A binder for this site on inorganic pyrophosphatase faced a problem of mixed chemistry. The target presented nonpolar side chains, including Val, Phe, Ile and Pro, among polar and charged ones such as Ser, Gln, Asp and Lys. Covering the first group could release ordered water, but burying the second without hydrogen-bond partners would carry a cost. All structures and binding outcomes described here came from computational prediction, not from experiment.

Target sequence: MQANDIPTGKDAPDKVNVFVEIPQGGSIKYEVDEETGALFVDRFLYTAMNYPFNYGFVCGTKGEDDDPLDIMILSSQPVQAGVILPSQPIGLLEMKDEGGIDTKIIAVPSAKIDPVFGQIKDVKDLPQVVRDKIKHFFDHMKELEPGKWVKTGEWKGSKEAREVISTAMKSNKK

Starting binder, a 75-residue helical miniprotein: GESREEALERLKRTLAVQMHLIFKGTDPDFVLKNHDEINKAIMDFLKSFSDEELEDLEEKVNNNPEEVVEIILRR

This is the structural model for those sequences.
């Protein structure tokens, strides 16, 4: 079963299957190749920054750009690339980059998997330092790439994240 | 609408994550491996505050959760 064949899950959008592309602490941007289903290296980050948390996509979704929804998963330990992580959306971070609107879903693992982070219900329940670190990462991660930029915007809560996921599930027919 | 119990549970969730952040550099598994005992200790601390003190407690947890965790850890 390839990454692009995995459904969002029977309890979506409250619980969603996430394919982890980049472990927390990683500086290599991995991406799933649609044709092969294999995980490829897209590039090395230009900055000295590392991903503050695990990063990947919500399985079985298609956003406005025809790609699966991007998602960051806050966990107590780094999660290896190439695995499926059952997760619970807790919000989203609005942002724009040189290509337009680029919203990121924010989630935690299911409480059974991670009882520390999995108890968080909404991004507003995160310590401020965590939210600040995520915004800082996205605002600066493309800073050394010529012609590229990111500008983060507002945080939205878990209700809005679930609505975005539900819409993207409908857009992804098969 | 939020009850006292709901408010304390919300504050506990914030403090548990903050405690994890404090131990991440020295003993990254500490909070995860002891999560039941730690959640209980945090909740016992929060329950020691009266309803009249609750608004100030919420402000401290929201703005300076690291300081609150340090108080809990001194116990």
């Amino acid at each position: 079963m390839q990454a692009n064949d995995i459904p969002t899950g029977k309890d979506a959008p409250d619980k969603v299957n996430v394919f982890v592309e980049i472990p927390q602490g990683g500086s290599i941007k991995y991406e799933v190749d649609e044709e092969t289903g294999a995980l490829f290296v897209d590039r090395f980050l230009y900055t000295a920054m590392n991903y503050p948390f695990n990063y990947g996509f919500v399985c079985g979704t298609k956003g406005e750009d025809d790609d699966p929804l991007d998602i960051m998963i806050l966990s107590s330990q780094p999660v290896q690339a190439g695995v499926i992580l059952p997760s619970q959306p807790i919000g989203l971070l609005e942002m724009k980059d040189e290509g337009g609107i680029d919203t990121k879903i924010i989630a935690v693992p299911s409480a059974k998997i991670d009882p520390v982070f999995g108890q968080i219900k909404d991004v507003k329940d995160l310590p401020q330092v965590v939210r600040d670190k995520i915004k800082h990462f996205f605002d600066h991660m493309k800073e050394l790439e010529p012609g590229k930029w990111v500008k983060t915007g507002e945080w939205k809560g878990s209700k809005e994240a679930r609505e975005v996921i539900s819409t993207a599930m409908k857009s992804n027919k098969k | 609408g939020e009850s006292r119990e709901e408010a304390l549970e919300r504050l506990k969730r914030t403090l548990a994550v903050q405690m994890h952040l404090i131990f991440k550099g020295t003993d990254p598994d500490f909070v995860l491996k002891n999560h039941d005992e730690i959640n209980k200790a945090i909740m016992d601390f929060l329950k020691s505050f009266s309803d009249e003190e609750l608004e100030d407690l919420e402000e401290k947890v929201n703005n300076n959760p690291e300081e609150v965790v340090e108080i809990i850890l001194r116990r």

Replacements always refer to the binder, and each step was made on, and compared with, the best design so far.

## Step 1: N62Q

Asn62, in the binder's third helix, had no stable contact with the target. Lengthening it to glutamine left predicted binding essentially unchanged. Gln62 found no lasting partner either, which probably explained the lack of effect, and the starting design was retained.

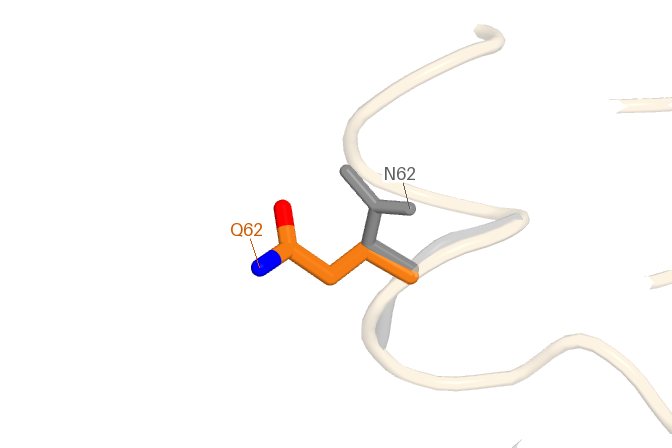
N62Q with no target residue near enough to draw; throughout the close-ups, old side chains are gray, new ones orange and target residues blue. Each close-up shows one of several predicted models, with close polar atoms joined by dashes; only those that persist from model to model count as bonds in the text.

## Step 2: A16D/H20T

In the first helix, Ala16 grazed the target's Val116 and Gln119, while His20 rested on its Ser76 and Phe117. Predicted binding was sharply reduced, and the variant could not be placed reliably. Aspartate may have brought an unpaired charge beside Val116, and threonine may have been too short to cover Phe117, but the two effects could not be separated.

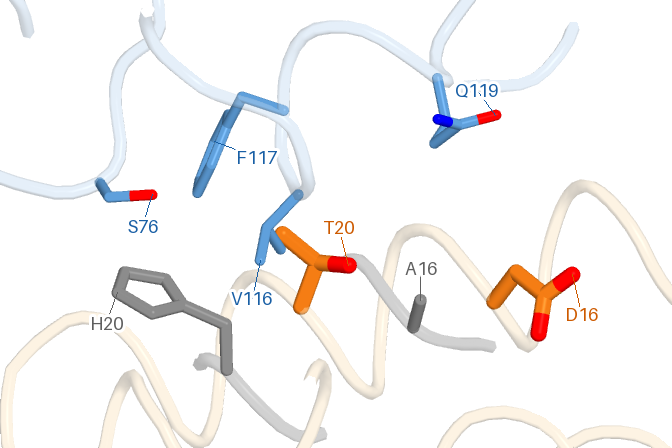
A16D/H20T with target Ser76, Val116, Phe117 and Gln119.

## Step 3: K12R/L32R

Binder Lys12 hydrogen-bonded to target Gln119, and Leu32, in the second helix, lay against target Pro115 and Val116. The two arginines were expected to reduce affinity greatly. No dependable binding mode emerged. A charged group was plausibly a poor match for the nonpolar surface under Leu32, although either replacement could have been responsible.

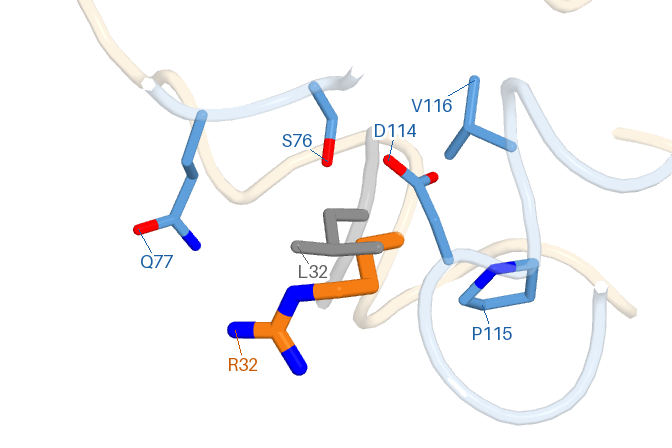
L32R with target Ser76, Gln77, Asp114, Pro115 and Val116.

## Step 4: D29S/N39H

Two polar residues of the second helix were replaced: Asp29, hydrogen-bonded to target Gln77, and Asn39, which only brushed target Gln119. The result was a steep reduction in predicted binding, with the binder's position left uncertain. Serine may have fallen short of Gln77, or the histidine ring may have fitted poorly near Gln119.

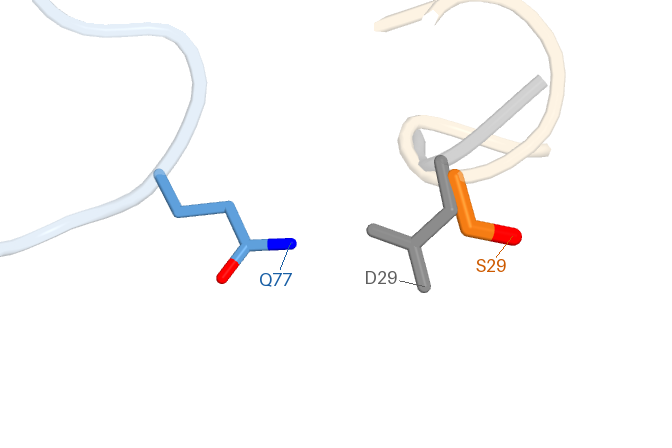
D29S overlaid on the earlier design's pose, with target Gln77.

## Step 5: R13D

Binder Arg13 formed a salt bridge with target Asp125, hydrogen-bonded to the backbone of Gln119, and lay along Gln119, Ile120 and Lys121. With aspartate there, predicted binding was severely reduced, and no trustworthy complex was obtained. Reversing the charge probably turned attraction to Asp125 into repulsion, while also removing the long side chain that had covered Ile120.

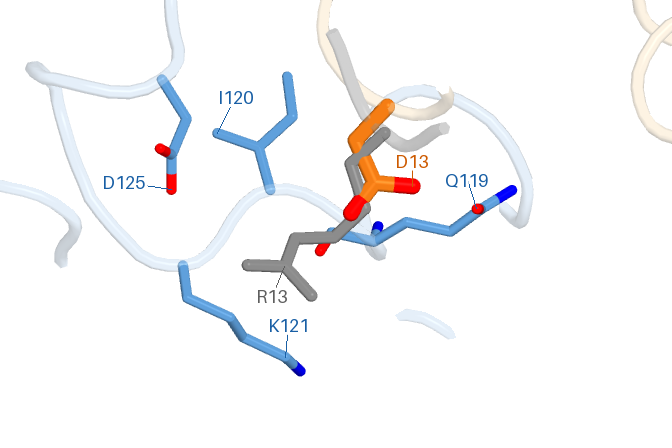
R13D with target Gln119, Ile120, Lys121 and Asp125.

## Step 6: H35Y

His35, in the binder's second helix, sat against target Pro115. Tyrosine was expected to reduce affinity by a wide margin, and gave no reliable pose. Aromatic rings often stack well on proline, so the failure may have reflected too little room for the longer side chain.

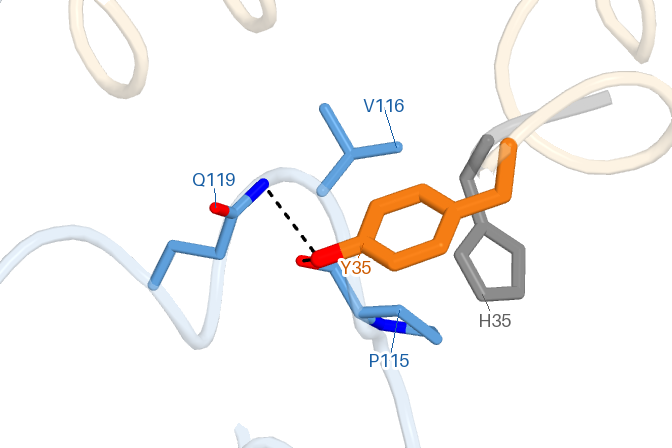
H35Y with target Pro115, Val116 and Gln119.

## Step 7: K12Y

This step replaced only Lys12, the binder's hydrogen-bond partner for target Gln119. Predicted binding was much reduced. The model settled on no clear arrangement, so it remained open whether the lost bond, the bulky ring or something else was the cause.

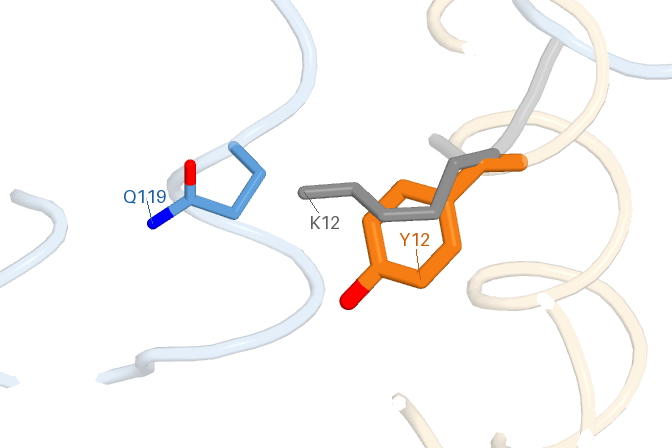
K12Y with target Gln119.

## Step 8: H20Y/N62Q

Binder His20 contacted target Ser76 and Phe117, whereas Asn62 had no regular partner. Predicted binding was improved, and both replacements were carried forward.

Tyr20 kept both contacts and added a hydrogen bond to the backbone of Ser76, while Gln62 just reached target Gln128 and Arg131. Because N62Q alone had made no difference, tyrosine was the likelier source of the gain: it offered a ring for Phe117 and a polar group for the adjacent loop. The gain came even though binder Arg10 lost its contact with target Asp125, and Arg13 its bond to the Gln119 backbone.

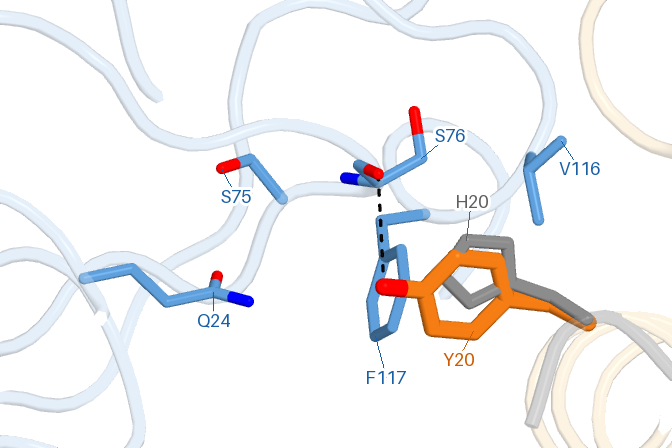
H20Y with target Gln24, Ser75, Ser76, Val116 and Phe117.

## Step 9: L21V/H35Q

Binder Leu21 covered target Pro127 and Val130, and His35 still leaned on Pro115. Together, the replacements were expected to reduce affinity markedly, and the docking became uncertain. Valine shortened one nonpolar contact and glutamine removed a flat ring from the other, so either could have loosened the fit.

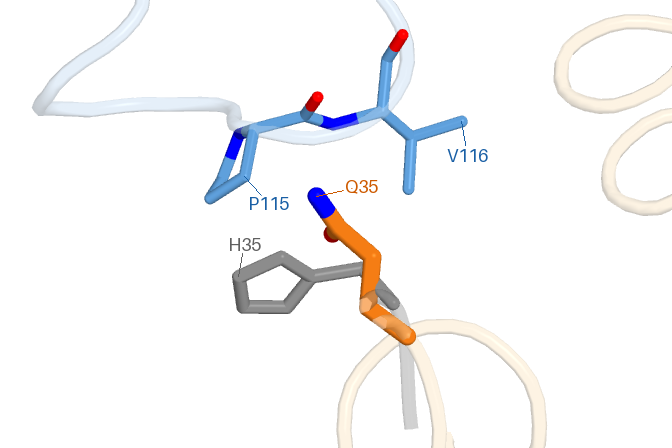
H35Q with target Pro115 and Val116.

## Step 10: A16L/V17I

Two neighbors in the first helix were enlarged. Ala16 had scarcely reached target Val116 and Gln119, while Val17 sat on Phe117, Ile120 and Pro127. Predicted binding was greatly improved, making this the best design so far.

Leu16 now packed against Val116 and Gln119, and Ile17 added Val116 to valine's contacts. The extra hydrocarbon probably filled space over the nonpolar patch, though neither replacement was tried alone. Elsewhere, binder Asn39 took over from Lys12 in hydrogen bonding to Gln119, Gln18 met Pro127 as Leu21 left it, and Arg13 traded packing on Gln119 for packing on Asp125.

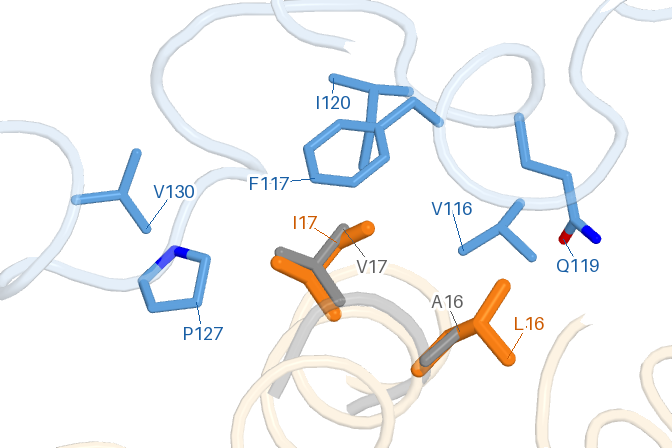
A16L/V17I with target Val116, Phe117, Gln119, Ile120, Pro127 and Val130.

## Step 11: L16E/Q18A

Binder Leu16 lay on target Val116 and Gln119, and Gln18 on Pro127. A large reduction in predicted binding followed, with no credible pose. As in step 2, an acid beside Val116 was a plausible liability, but trimming Gln18 could also have uncovered Pro127.

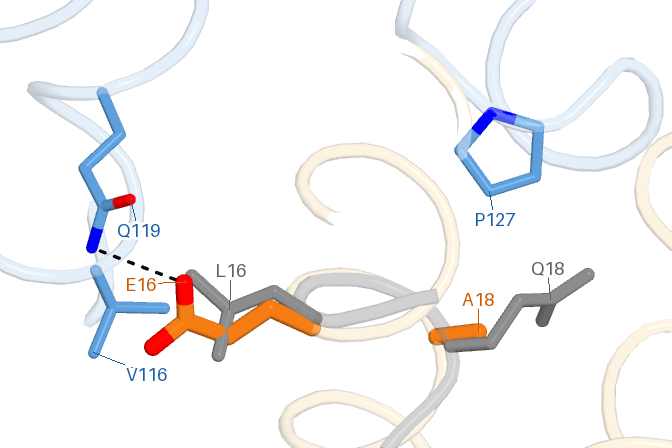
L16E/Q18A with target Val116, Gln119 and Pro127.

## Step 12: K12T

By now, binder Lys12 only skimmed target Gln119. Threonine in its place was expected to reduce affinity substantially.

Thr12 had no persistent target contact. Binder Arg13 shifted its packing from Asp125 to Gln119, Gln18 left Pro127, and Gln62 lost a hydrogen bond it had been making to the Gln128 backbone. Threonine's branched side chain is unfavorable in helices, so the effect may have been indirect.

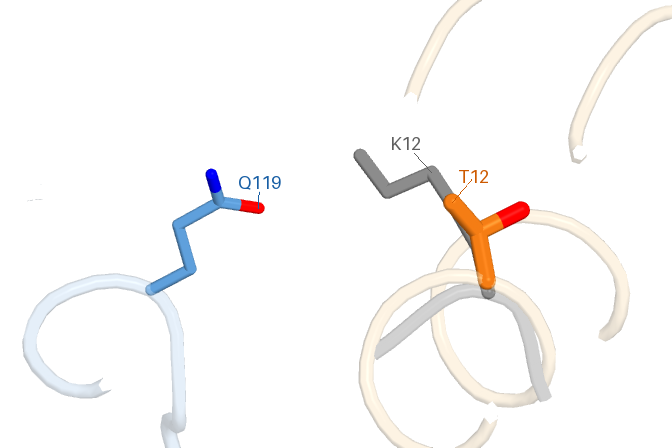
K12T with target Gln119.

## Step 13: K12E

The same lysine, in marginal contact with target Gln119, was changed to glutamate. This time predicted binding was improved, and Glu12 was kept.

Like threonine, it made no lasting contact with the target, so contacts did not explain the result. Glutamate suits helices better than threonine or tyrosine, and its charge might have complemented nearby basic residues better than lysine's did, but this remained conjecture.

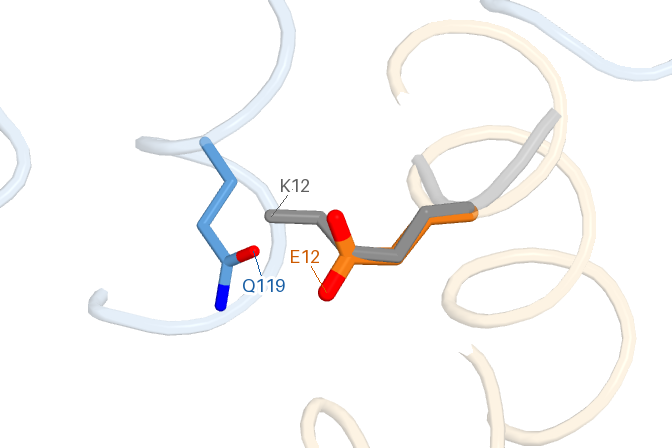
K12E with target Gln119.

## Step 14: R10K/R13K

Binder Arg10 now rested on target Lys124, and Arg13 on Ile120, Lys121 and Asp125, with its salt bridge intact. Although both charges were preserved, predicted binding was drastically reduced and no convincing complex formed. Arginine's broad, flat guanidinium group, which can donate several hydrogen bonds, apparently mattered at one or both positions.

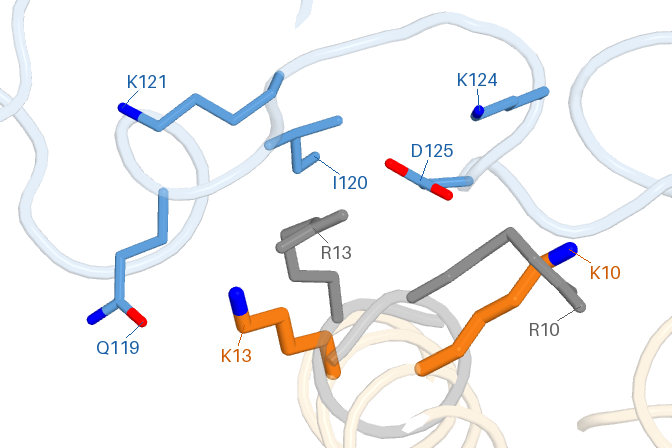
R10K/R13K with target Gln119, Ile120, Lys121, Lys124 and Asp125.

## Step 15: R10P/I17E

Binder Arg10 touched target Lys124, while Ile17 nestled among Phe117, Ile120 and Pro127. This pair was expected to reduce affinity heavily, and it yielded no well-defined binding mode. Both replacements were suspect: proline can break a helix, and glutamate would have put a charge into nonpolar surroundings.

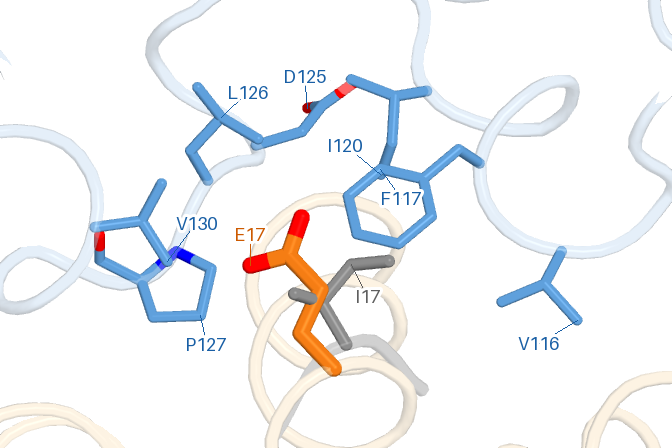
I17E overlaid on the earlier design's pose, with target Val116, Phe117, Ile120, Asp125, Leu126, Pro127 and Val130.

## Step 16: I17A/Y20L

Binder Ile17 contacted target Phe117, Ile120 and Pro127, and Tyr20 lay on Ser76 and Phe117 while bonding to the Ser76 backbone. Predicted binding was strongly reduced.

The binder shifted on the target. Ala17 retained only Ile120, Leu20 moved onto Val116 and Ile120, and Leu21 met target Phe53, Phe117 and Val130. Arg10 came away from Lys124, and Arg13 from Ile120 and Lys121. Nonpolar character alone seemed insufficient; the bulk at 17, the hydroxyl-bearing ring at 20, or both had probably held the helix in register.

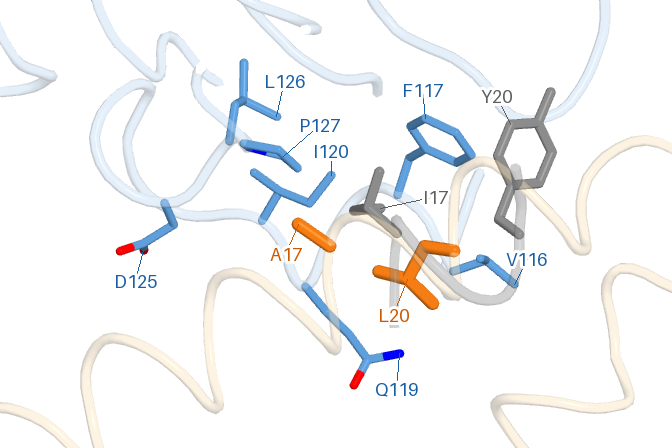
I17A/Y20L with target Val116, Phe117, Gln119, Ile120, Asp125, Leu126 and Pro127.

## Step 17: V31M/Q62H

Binder Val31 pressed on target Val116, and Gln62 hydrogen-bonded to the backbone of Gln128. Predicted binding was reduced, though less than in step 16.

His62 kept the backbone bond and added contact with Pro127, and Leu32 reached Ser76, but Met31 hardly touched Val116. Losing valine's compact fit may have outweighed the additions, although the pair could not be untangled.

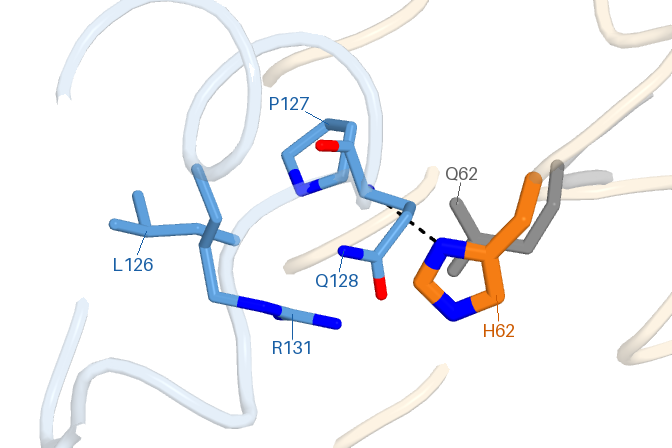
Q62H with target Leu126, Pro127, Gln128 and Arg131.

## What the predictions favored

The best design overall came from step 13 and carried K12E/A16L/V17I/H20Y/N62Q. Its interface was modelled with confidence, and its predicted binding was greatly improved over the start.

Final binder: GESREEALERLERTLLIQMYLIFKGTDPDFVLKNHDEINKAIMDFLKSFSDEELEDLEEKVQNNPEEVVEIILRR

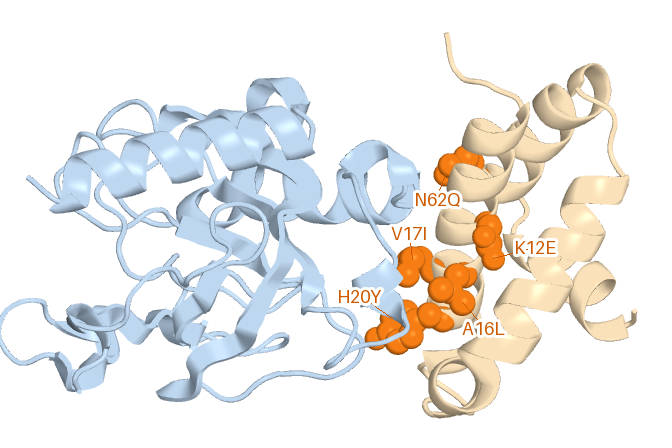
The final complex, with the target pale blue, the binder pale orange and side chains that differ from the start as orange spheres.

The predictions favored a well-filled nonpolar center, with binder Leu16 and Ile17 covering target Val116, Phe117, Ile120 and Pro127. Beside them, they favored tyrosine at 20, able both to pack on Phe117 and to bond to the Ser76 backbone. From the second helix, Val31, Leu32 and His35 covered Pro115 and Val116, and no variant altering them helped.

Around that center, the favored design used arginine at 13 to pair with target Asp125, and Arg10 to lie against Lys124. Thr14, Asn39 and Gln62 supplied hydrogen bonds to the Asp125 backbone, Gln119 and the Gln128 backbone, respectively. Glutamate was preferred at 12 despite making no stable contact. Binder Lys24 remained near the like charge of target Lys133, a possible weakness that was never tested.

The clearest things to avoid, according to the predictions, were aspartate at 13, tyrosine at 35, and tyrosine or threonine at 12. Less certainly, because they came in pairs, the results argued against charges at 16, 17 or 32, smaller side chains at 17, 20 or 21, and exchanging Arg10 and Arg13 for lysines.